The starting design is a 66-residue minibinder that lays one of its strands along a strand of its target, a DUF3806 domain-containing protein from Actinomyces, and rests its sheet against a neighbouring helix.

Target sequence: MARKDEAQPSECGASAPQISPLNEAETAWIDMLVSQADQAGLMTSPAALQEFLVAERAAWSSVAPEEREDPNPTVSMIGAALGQMLVNQCGLSWALVTDEYGTDAAVVGDPGQITLFPINAVAKRWTGQSEGDLADYVEGARRAIERRRRAEATA

Starting design: MKFDSLKDLLDYLDENGYNSDMIRMNAPDNDYVVILMATKKDDPKLEIEGYERRKDGKVTAEIEEV

The binder's Arg24 and Asn26 form backbone hydrogen bonds with the target's Thr115 and Gly112. Nearby, binder residues Ile23, Met25 and Met37 cover a largely nonpolar patch that includes the target's Ile114, Leu116 and Ala141. Around it, the binder's Asp21 pairs with the target's Arg125, and its Glu47, Glu49 and Glu64 with Arg147.

All structures here, and all verdicts on binding, come from computation rather than measurement. Each round swaps binder residues in the current lead, the best design so far, which at first is the starting design.

## Round 1

Problem: Would swapping Met37 to Tyr and Glu49 to Ile hurt the binder's predicted grip?

Solution: Yes, it is predicted to weaken binding. On the binder's sheet, Met37 lies against the target's Tyr137, Gly140 and Ala141, whereas the stiffer tyrosine meets Asp136 and Gly140. Isoleucine cannot keep Glu49's salt bridge to the target's Arg147, and the binder's first helix also leaves the target's Ala7. Either swap could be responsible, and neither is kept.

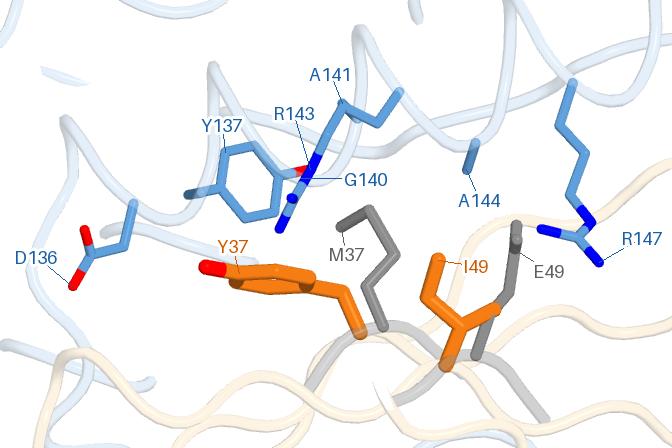
Met37 to Tyr and Glu49 to Ile near the target's Tyr137, Gly140 and Arg147, with old side chains gray, new ones orange and target residues blue. Here and below, any dashes link polar atoms that lie close in one sampled model; the description keeps to bonds found in a majority of the models.

## Round 2

Problem: Do Ile23 to Thr and Pro44 to Met together weaken or strengthen predicted binding?

Solution: They weaken it greatly in the model, which cannot place the variant reliably. Both positions are in loops. Ile23 nestles against the target's Leu116 and Ala141, while Pro44 has no lasting contact. Smaller, more polar threonine may suit that greasy spot poorly, though the proline swap could also matter. Both are dropped.

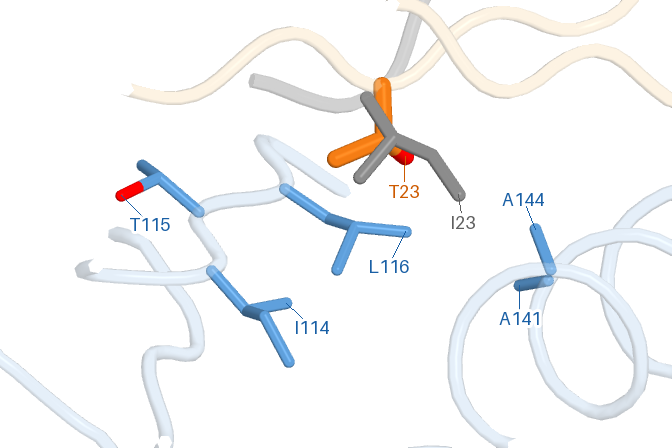
Ile23 to Thr near the target's Leu116 and Ala141, with the variant laid onto the earlier design's pose.

## Round 3

Problem: Categorise the predicted effect of Asn26 to Glu with Pro28 to Asp: affinity-enhancing, affinity-reducing or affinity-neutral.

Solution: Affinity-reducing, by prediction. Glu26 preserves the strand's backbone bonds but loses asparagine's hydrogen bond to the target's Gln113. In the following loop, Asp28 trades proline's packing on the target's Arg148 for a salt bridge, yet sits close to the target's negative Glu152. Repulsion may offset the new attraction, but the swaps cannot be separated. The current lead stays.

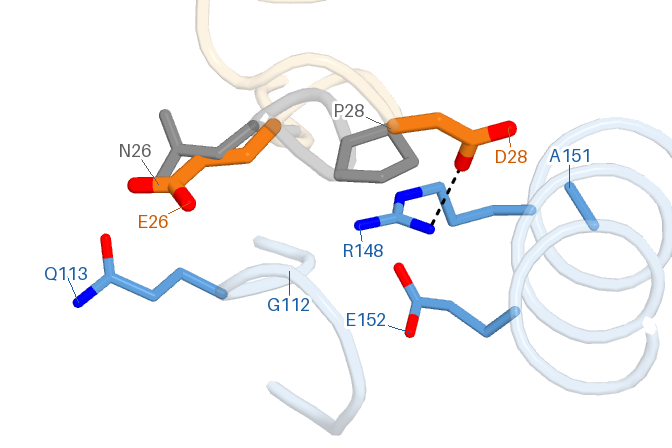
Asn26 to Glu and Pro28 to Asp beside the target's Gln113, Arg148 and Glu152.

## Round 4

Problem: Is Leu46 to Ile expected to be deleterious to binding?

Solution: No, it is predicted to be advantageous, and the variant becomes the current lead. Neither side chain touches the target consistently, so contacts do not explain the gain. Isoleucine favors strands and may steady this one, which also carries the binder's Glu47 and Glu49.

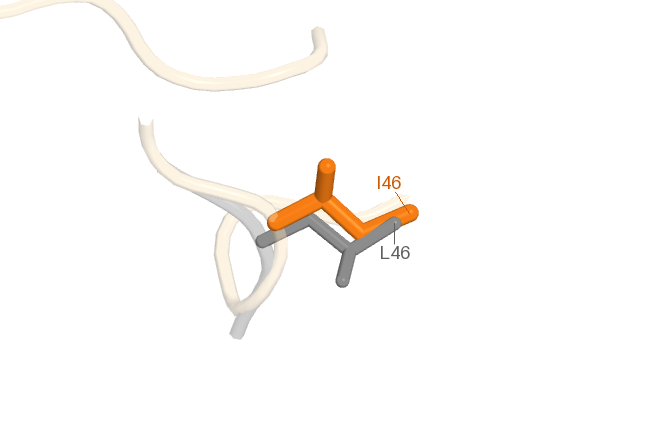
Leu46 to Ile, with no target residue close enough to be drawn.

## Round 5

Problem: Does Met25 to Leu give the target a stronger predicted partner than the current lead?

Solution: No, a far weaker one in the model, and it is discarded. From the pairing strand, Met25 reaches the target's Gly112, Ile114 and Arg148. With leucine, no dependable complex emerges. Both residues are hydrophobic, so shape is the likely issue: methionine's slender, flexible chain may fit where a branched one cannot.

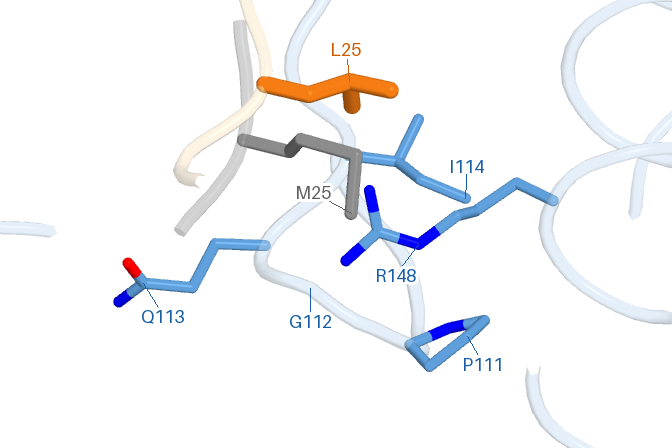
Met25 to Leu among the target's Gly112, Ile114 and Arg148.

## Round 6

Problem: Would a variant with Asp21 to Met and Met22 to Lys loosen the predicted hold on the target?

Solution: Yes, it is expected to weaken binding sharply, and its placement becomes uncertain. Asp21, on a strand, forms a salt bridge with the target's Arg125 and leans on Tyr137, while Met22, in the next loop, touches the target's Glu6. Losing the acid is a plausible cause, though lysine may contribute. Neither swap survives.

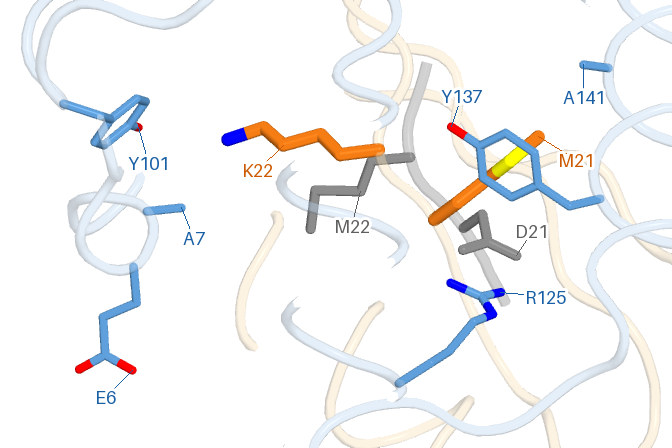
Asp21 to Met and Met22 to Lys near the target's Glu6, Arg125 and Tyr137.

## Round 7

Problem: Does Glu49 to Tyr weaken or strengthen modelled binding?

Solution: It weakens modelled binding considerably and is set aside. In the current lead, Glu49 bridges to the target's Arg147 and Arg148. Tyrosine only grazes that helix, and the binder's Glu47 loses its own bridge to Arg147. This positive surface seems to need charge here more than bulk.

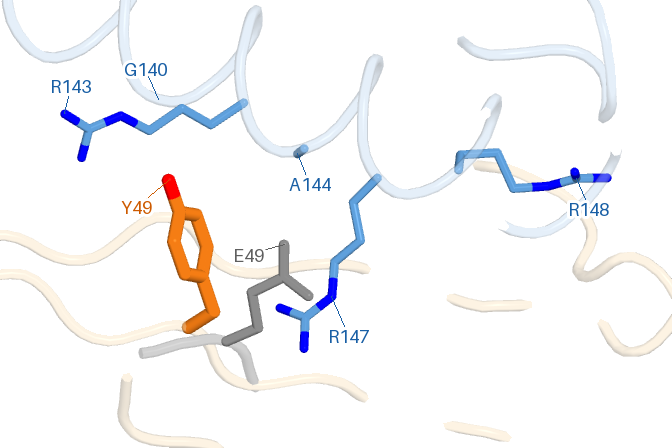
Glu49 to Tyr facing the target's Arg143, Arg147 and Arg148.

## Round 8

Problem: Classify Leu6 to Glu as predicted to enhance, reduce or preserve affinity.

Solution: It strongly reduces predicted affinity, so leucine stays. Leu6, in the binder's first helix, rests on the target's Ala7, and the glutamate variant finds no convincing position. Such a modest contact hardly accounts for the loss. The charge may instead disturb the binder's own packing, or be repelled by the target's nearby Glu6.

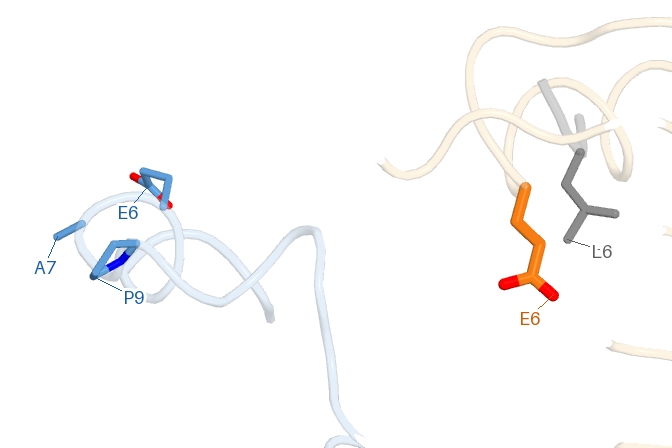
Leu6 to Glu near the target's Glu6, Ala7 and Pro9.

## Round 9

Problem: Is Arg24 to Lys predicted to harm binding?

Solution: Yes, it is highly deleterious in the model and is rejected. Arg24 forms salt bridges with the target's Glu6 and Asp99 and packs against Phe117, although it lies near the target's positive Arg3. Lysine retains only the backbone bond to the target's Thr115, and contacts shift elsewhere too. Charge alone appears insufficient, perhaps because lysine lacks arginine's flat end for covering Phe117.

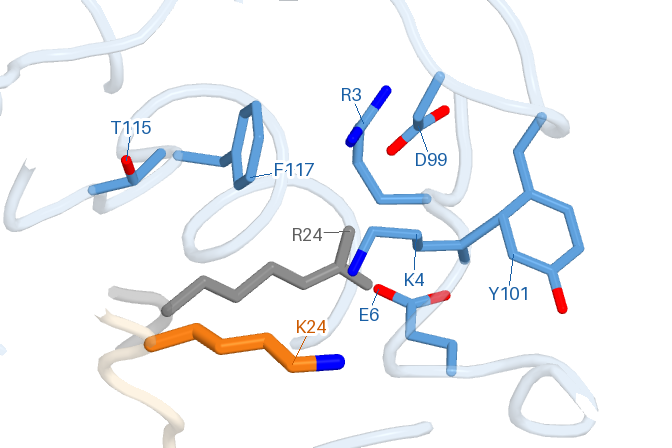
Arg24 to Lys near the target's Glu6, Asp99, Thr115 and Phe117.

## Round 10

Problem: Do Arg24 to Tyr and Pro44 to Ala make a stronger predicted partner than the current lead?

Solution: Yes, a stronger one by prediction, and both swaps carry forward. Tyr24 gives up the salt bridges but still meets the target's Thr115 and Phe117, without placing a positive charge near Arg3. The binder shifts: its Leu6 leaves the target's Ala7, and its Met25 gains the target's Ala144 and Ile145. Position 44 merely brushes the target's Asp136 before and after. A flat group against Phe117 would explain both this round and the lysine result, though Ala44 may share the credit.

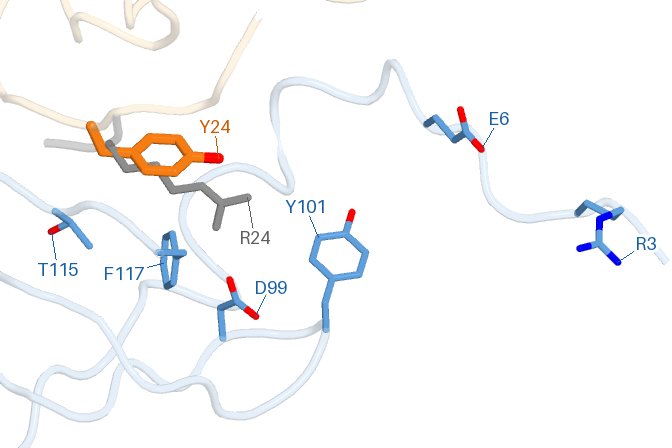
Arg24 to Tyr beside the target's Arg3, Thr115 and Phe117.

## Round 11

Problem: Would Asn26 to Arg hurt the expected grip on the target?

Solution: Yes, predicted binding falls steeply, with no trustworthy arrangement of the complex. Asn26 sits against the target's Gly112 and hydrogen-bonds to Gln113, while its backbone bonds to Gly112 and Arg148. Together with the earlier glutamate variant, this suggests that the end of the strand prefers a compact, neutral residue. Asparagine remains.

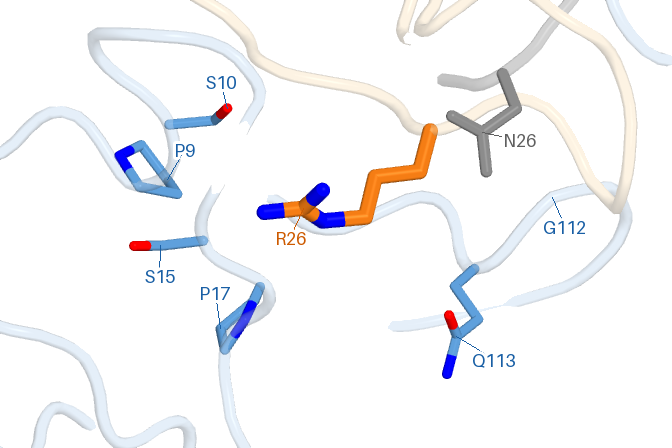
Asn26 to Arg near the target's Gly112 and Gln113.

## Round 12

Problem: Is Pro28 to Lys predicted to weaken or strengthen binding?

Solution: It is predicted to weaken binding greatly, and is not kept. Proline lies against the target's Arg148, whereas lysine touches Glu152 instead. Farther off, the binder's Lys41 loses its salt bridge to the target's Glu131. Neither charge tried at position 28 appears in an improved design, so proline's rigidity and nonpolar ring may be what this loop needs.

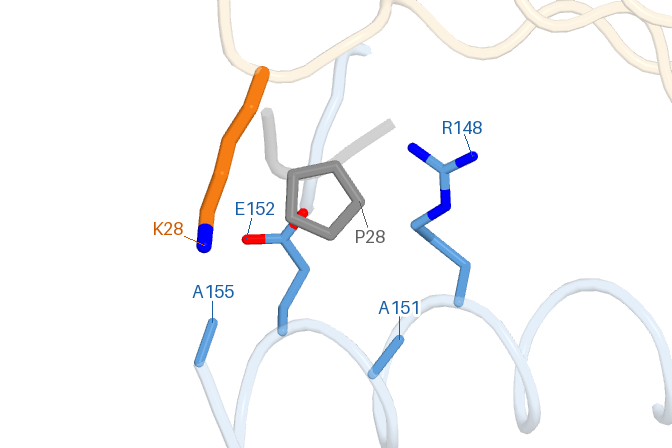
Pro28 to Lys near the target's Arg148 and Glu152.

## Round 13

Problem: Categorise Asn19 to Thr by its computed effect on affinity: enhancing, reducing or neutral.

Solution: Strongly affinity-reducing, as computed, and the variant cannot be positioned with confidence. Asn19 reaches from its strand to hydrogen-bond with the backbone of the target's Glu131 and Gly132. Threonine is also polar, but is probably too short to serve that loop in the same way. The current lead stands.

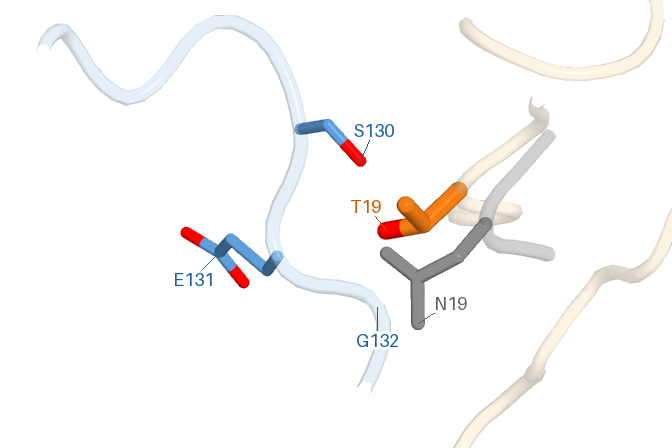
Asn19 to Thr beside the target's Ser130, Glu131 and Gly132.

## Round 14

Problem: Is Glu64 to Phe deleterious to predicted binding?

Solution: No, the model finds it advantageous, making this the current lead. By now Glu64, on the binder's last strand, only skims the target's Arg147. Phenylalanine packs against that arginine, plausibly because an aromatic face suits a flat, positive group. The binder's Glu47 and Glu52 also gain packing on the target's Arg143 and Ser10, respectively.

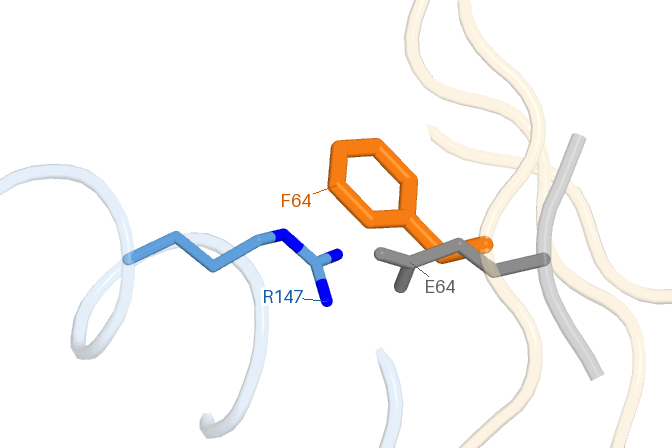
Glu64 to Phe beside the target's Arg147.

## Round 15

Problem: Could you check whether Glu49 to Phe offers the target a stronger predicted partner?

Solution: It offers a much weaker one in the model and is dropped. Phenylalanine settles on the target's Ala144, giving up glutamate's packing and salt bridge with Arg147. As with tyrosine here, the binder's Glu47 also loses its bridge to Arg147. A ring seems useful at position 64, where the acid contributes little, but costly where the acid is firmly paired.

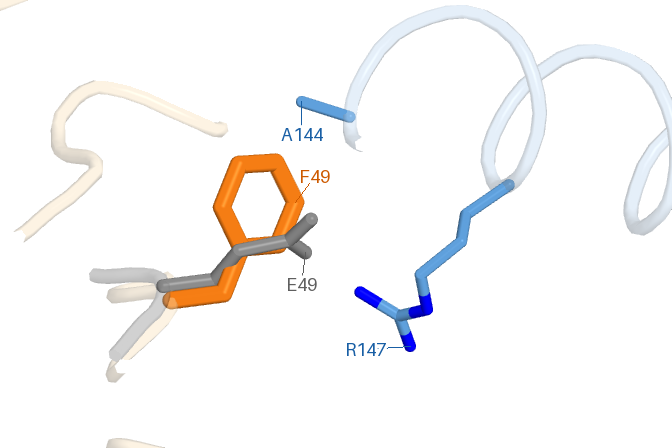
Glu49 to Phe near the target's Ala144 and Arg147.

## Round 16

Problem: Would Asp21 to Lys hurt the binder's modelled grip?

Solution: Yes, it is expected to weaken binding severely, leaving no reliable binding position. Asp21 pairs with the target's Arg125 beside Tyr137, and lysine would presumably turn that attraction into repulsion. This single swap supports the suspicion from Round 6 that the acid matters. Aspartate stays.

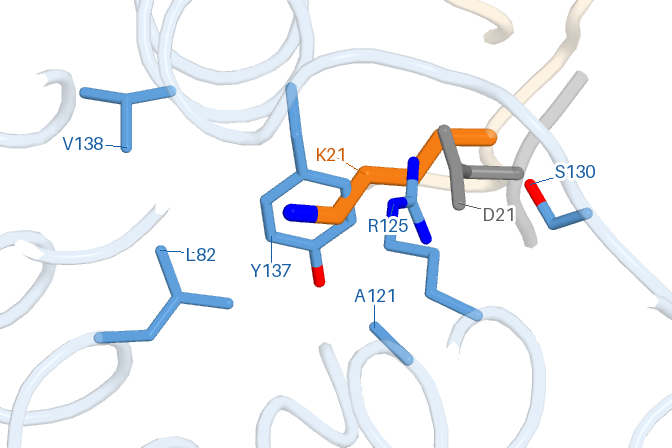
Asp21 to Lys near the target's Arg125 and Tyr137, with the variant laid onto the earlier design's pose.

## Round 17

Problem: Does Glu52 to Leu weaken or strengthen computed binding?

Solution: It weakens computed binding heavily and is discarded. Glu52, on the same strand as Glu49, touches only the target's Ser10, yet the leucine variant has no well-defined placement. That contact does not readily explain so large a loss.

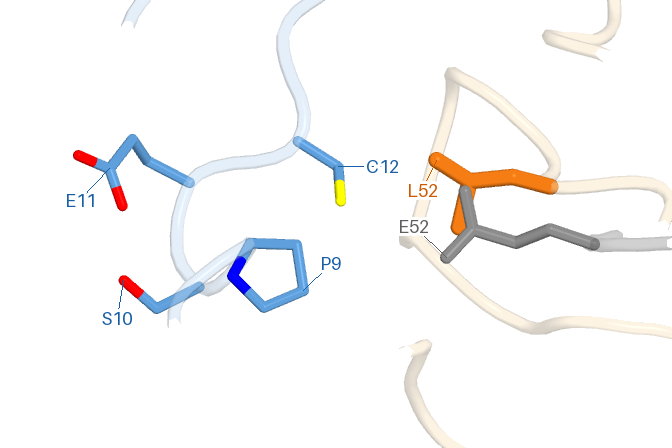
Glu52 to Leu near the target's Pro9, Ser10 and Glu11.

## Round 18

Problem: Categorise Ile35 to Tyr with Glu52 to Asn: predicted to enhance, reduce or preserve affinity?

Solution: Affinity-reducing in the model, so neither swap is adopted. Ile35, in the sheet, has no regular target contact, and tyrosine just grazes the target's Ala144. Asn52 loses glutamate's contact with the target's Ser10. Both variants at position 52 fare worse than glutamate, but here the tyrosine may share the blame.

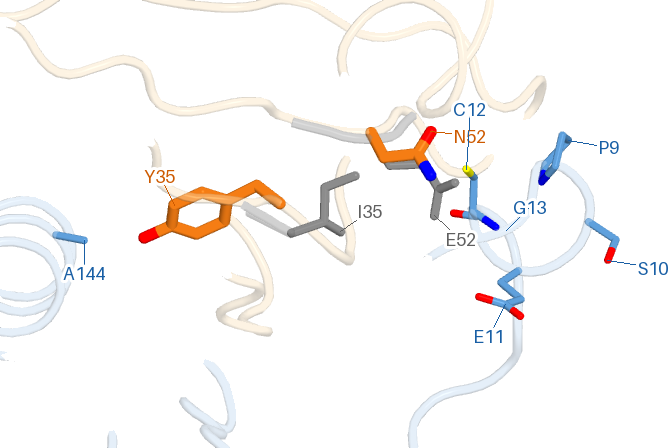
Ile35 to Tyr and Glu52 to Asn near the target's Ala144 and Ser10.

## What the target wants

The best design is the lead from Round 14, combining Arg24 to Tyr, Pro44 to Ala, Leu46 to Ile and Glu64 to Phe. It is predicted to bind far better than the start, with a confidently modelled interface.

Final design: MKFDSLKDLLDYLDENGYNSDMIYMNAPDNDYVVILMATKKDDAKIEIEGYERRKDGKVTAEIFEV

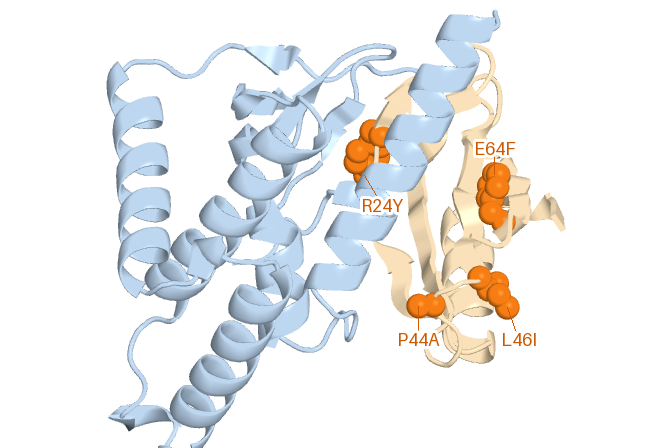
The final complex, with the target pale blue, the binder pale orange and the side chains that differ from the start as orange spheres.

The predictions favor a binder strand paired with the target's Thr115 and Gly112. Along it, they favor a flat side chain at position 24 against the target's Phe117, flexible methionine at 25 against Ile114 and Ile145, and compact asparagine at 26, followed by proline at 28 against Arg148. The binder's Ile23 and Met37 complete the nonpolar centre, though they are tested only in paired swaps.

Around that centre, the predictions favor acids facing the target's arginines: binder Asp21 for Arg125, and Glu47 and Glu49 for Arg147, with an aromatic ring alongside at 64. They also favor keeping the binder's Asn19 against the target's Gly132 loop and, for less clear reasons, its Leu6, Ile46 and Glu52.

They argue against removing the acid at binder position 21 or 49, adding charge at 6, 26 or 28, and assuming that similar residues are interchangeable: threonine at 19, lysine at 24 and leucine at 25 each carry a large predicted cost.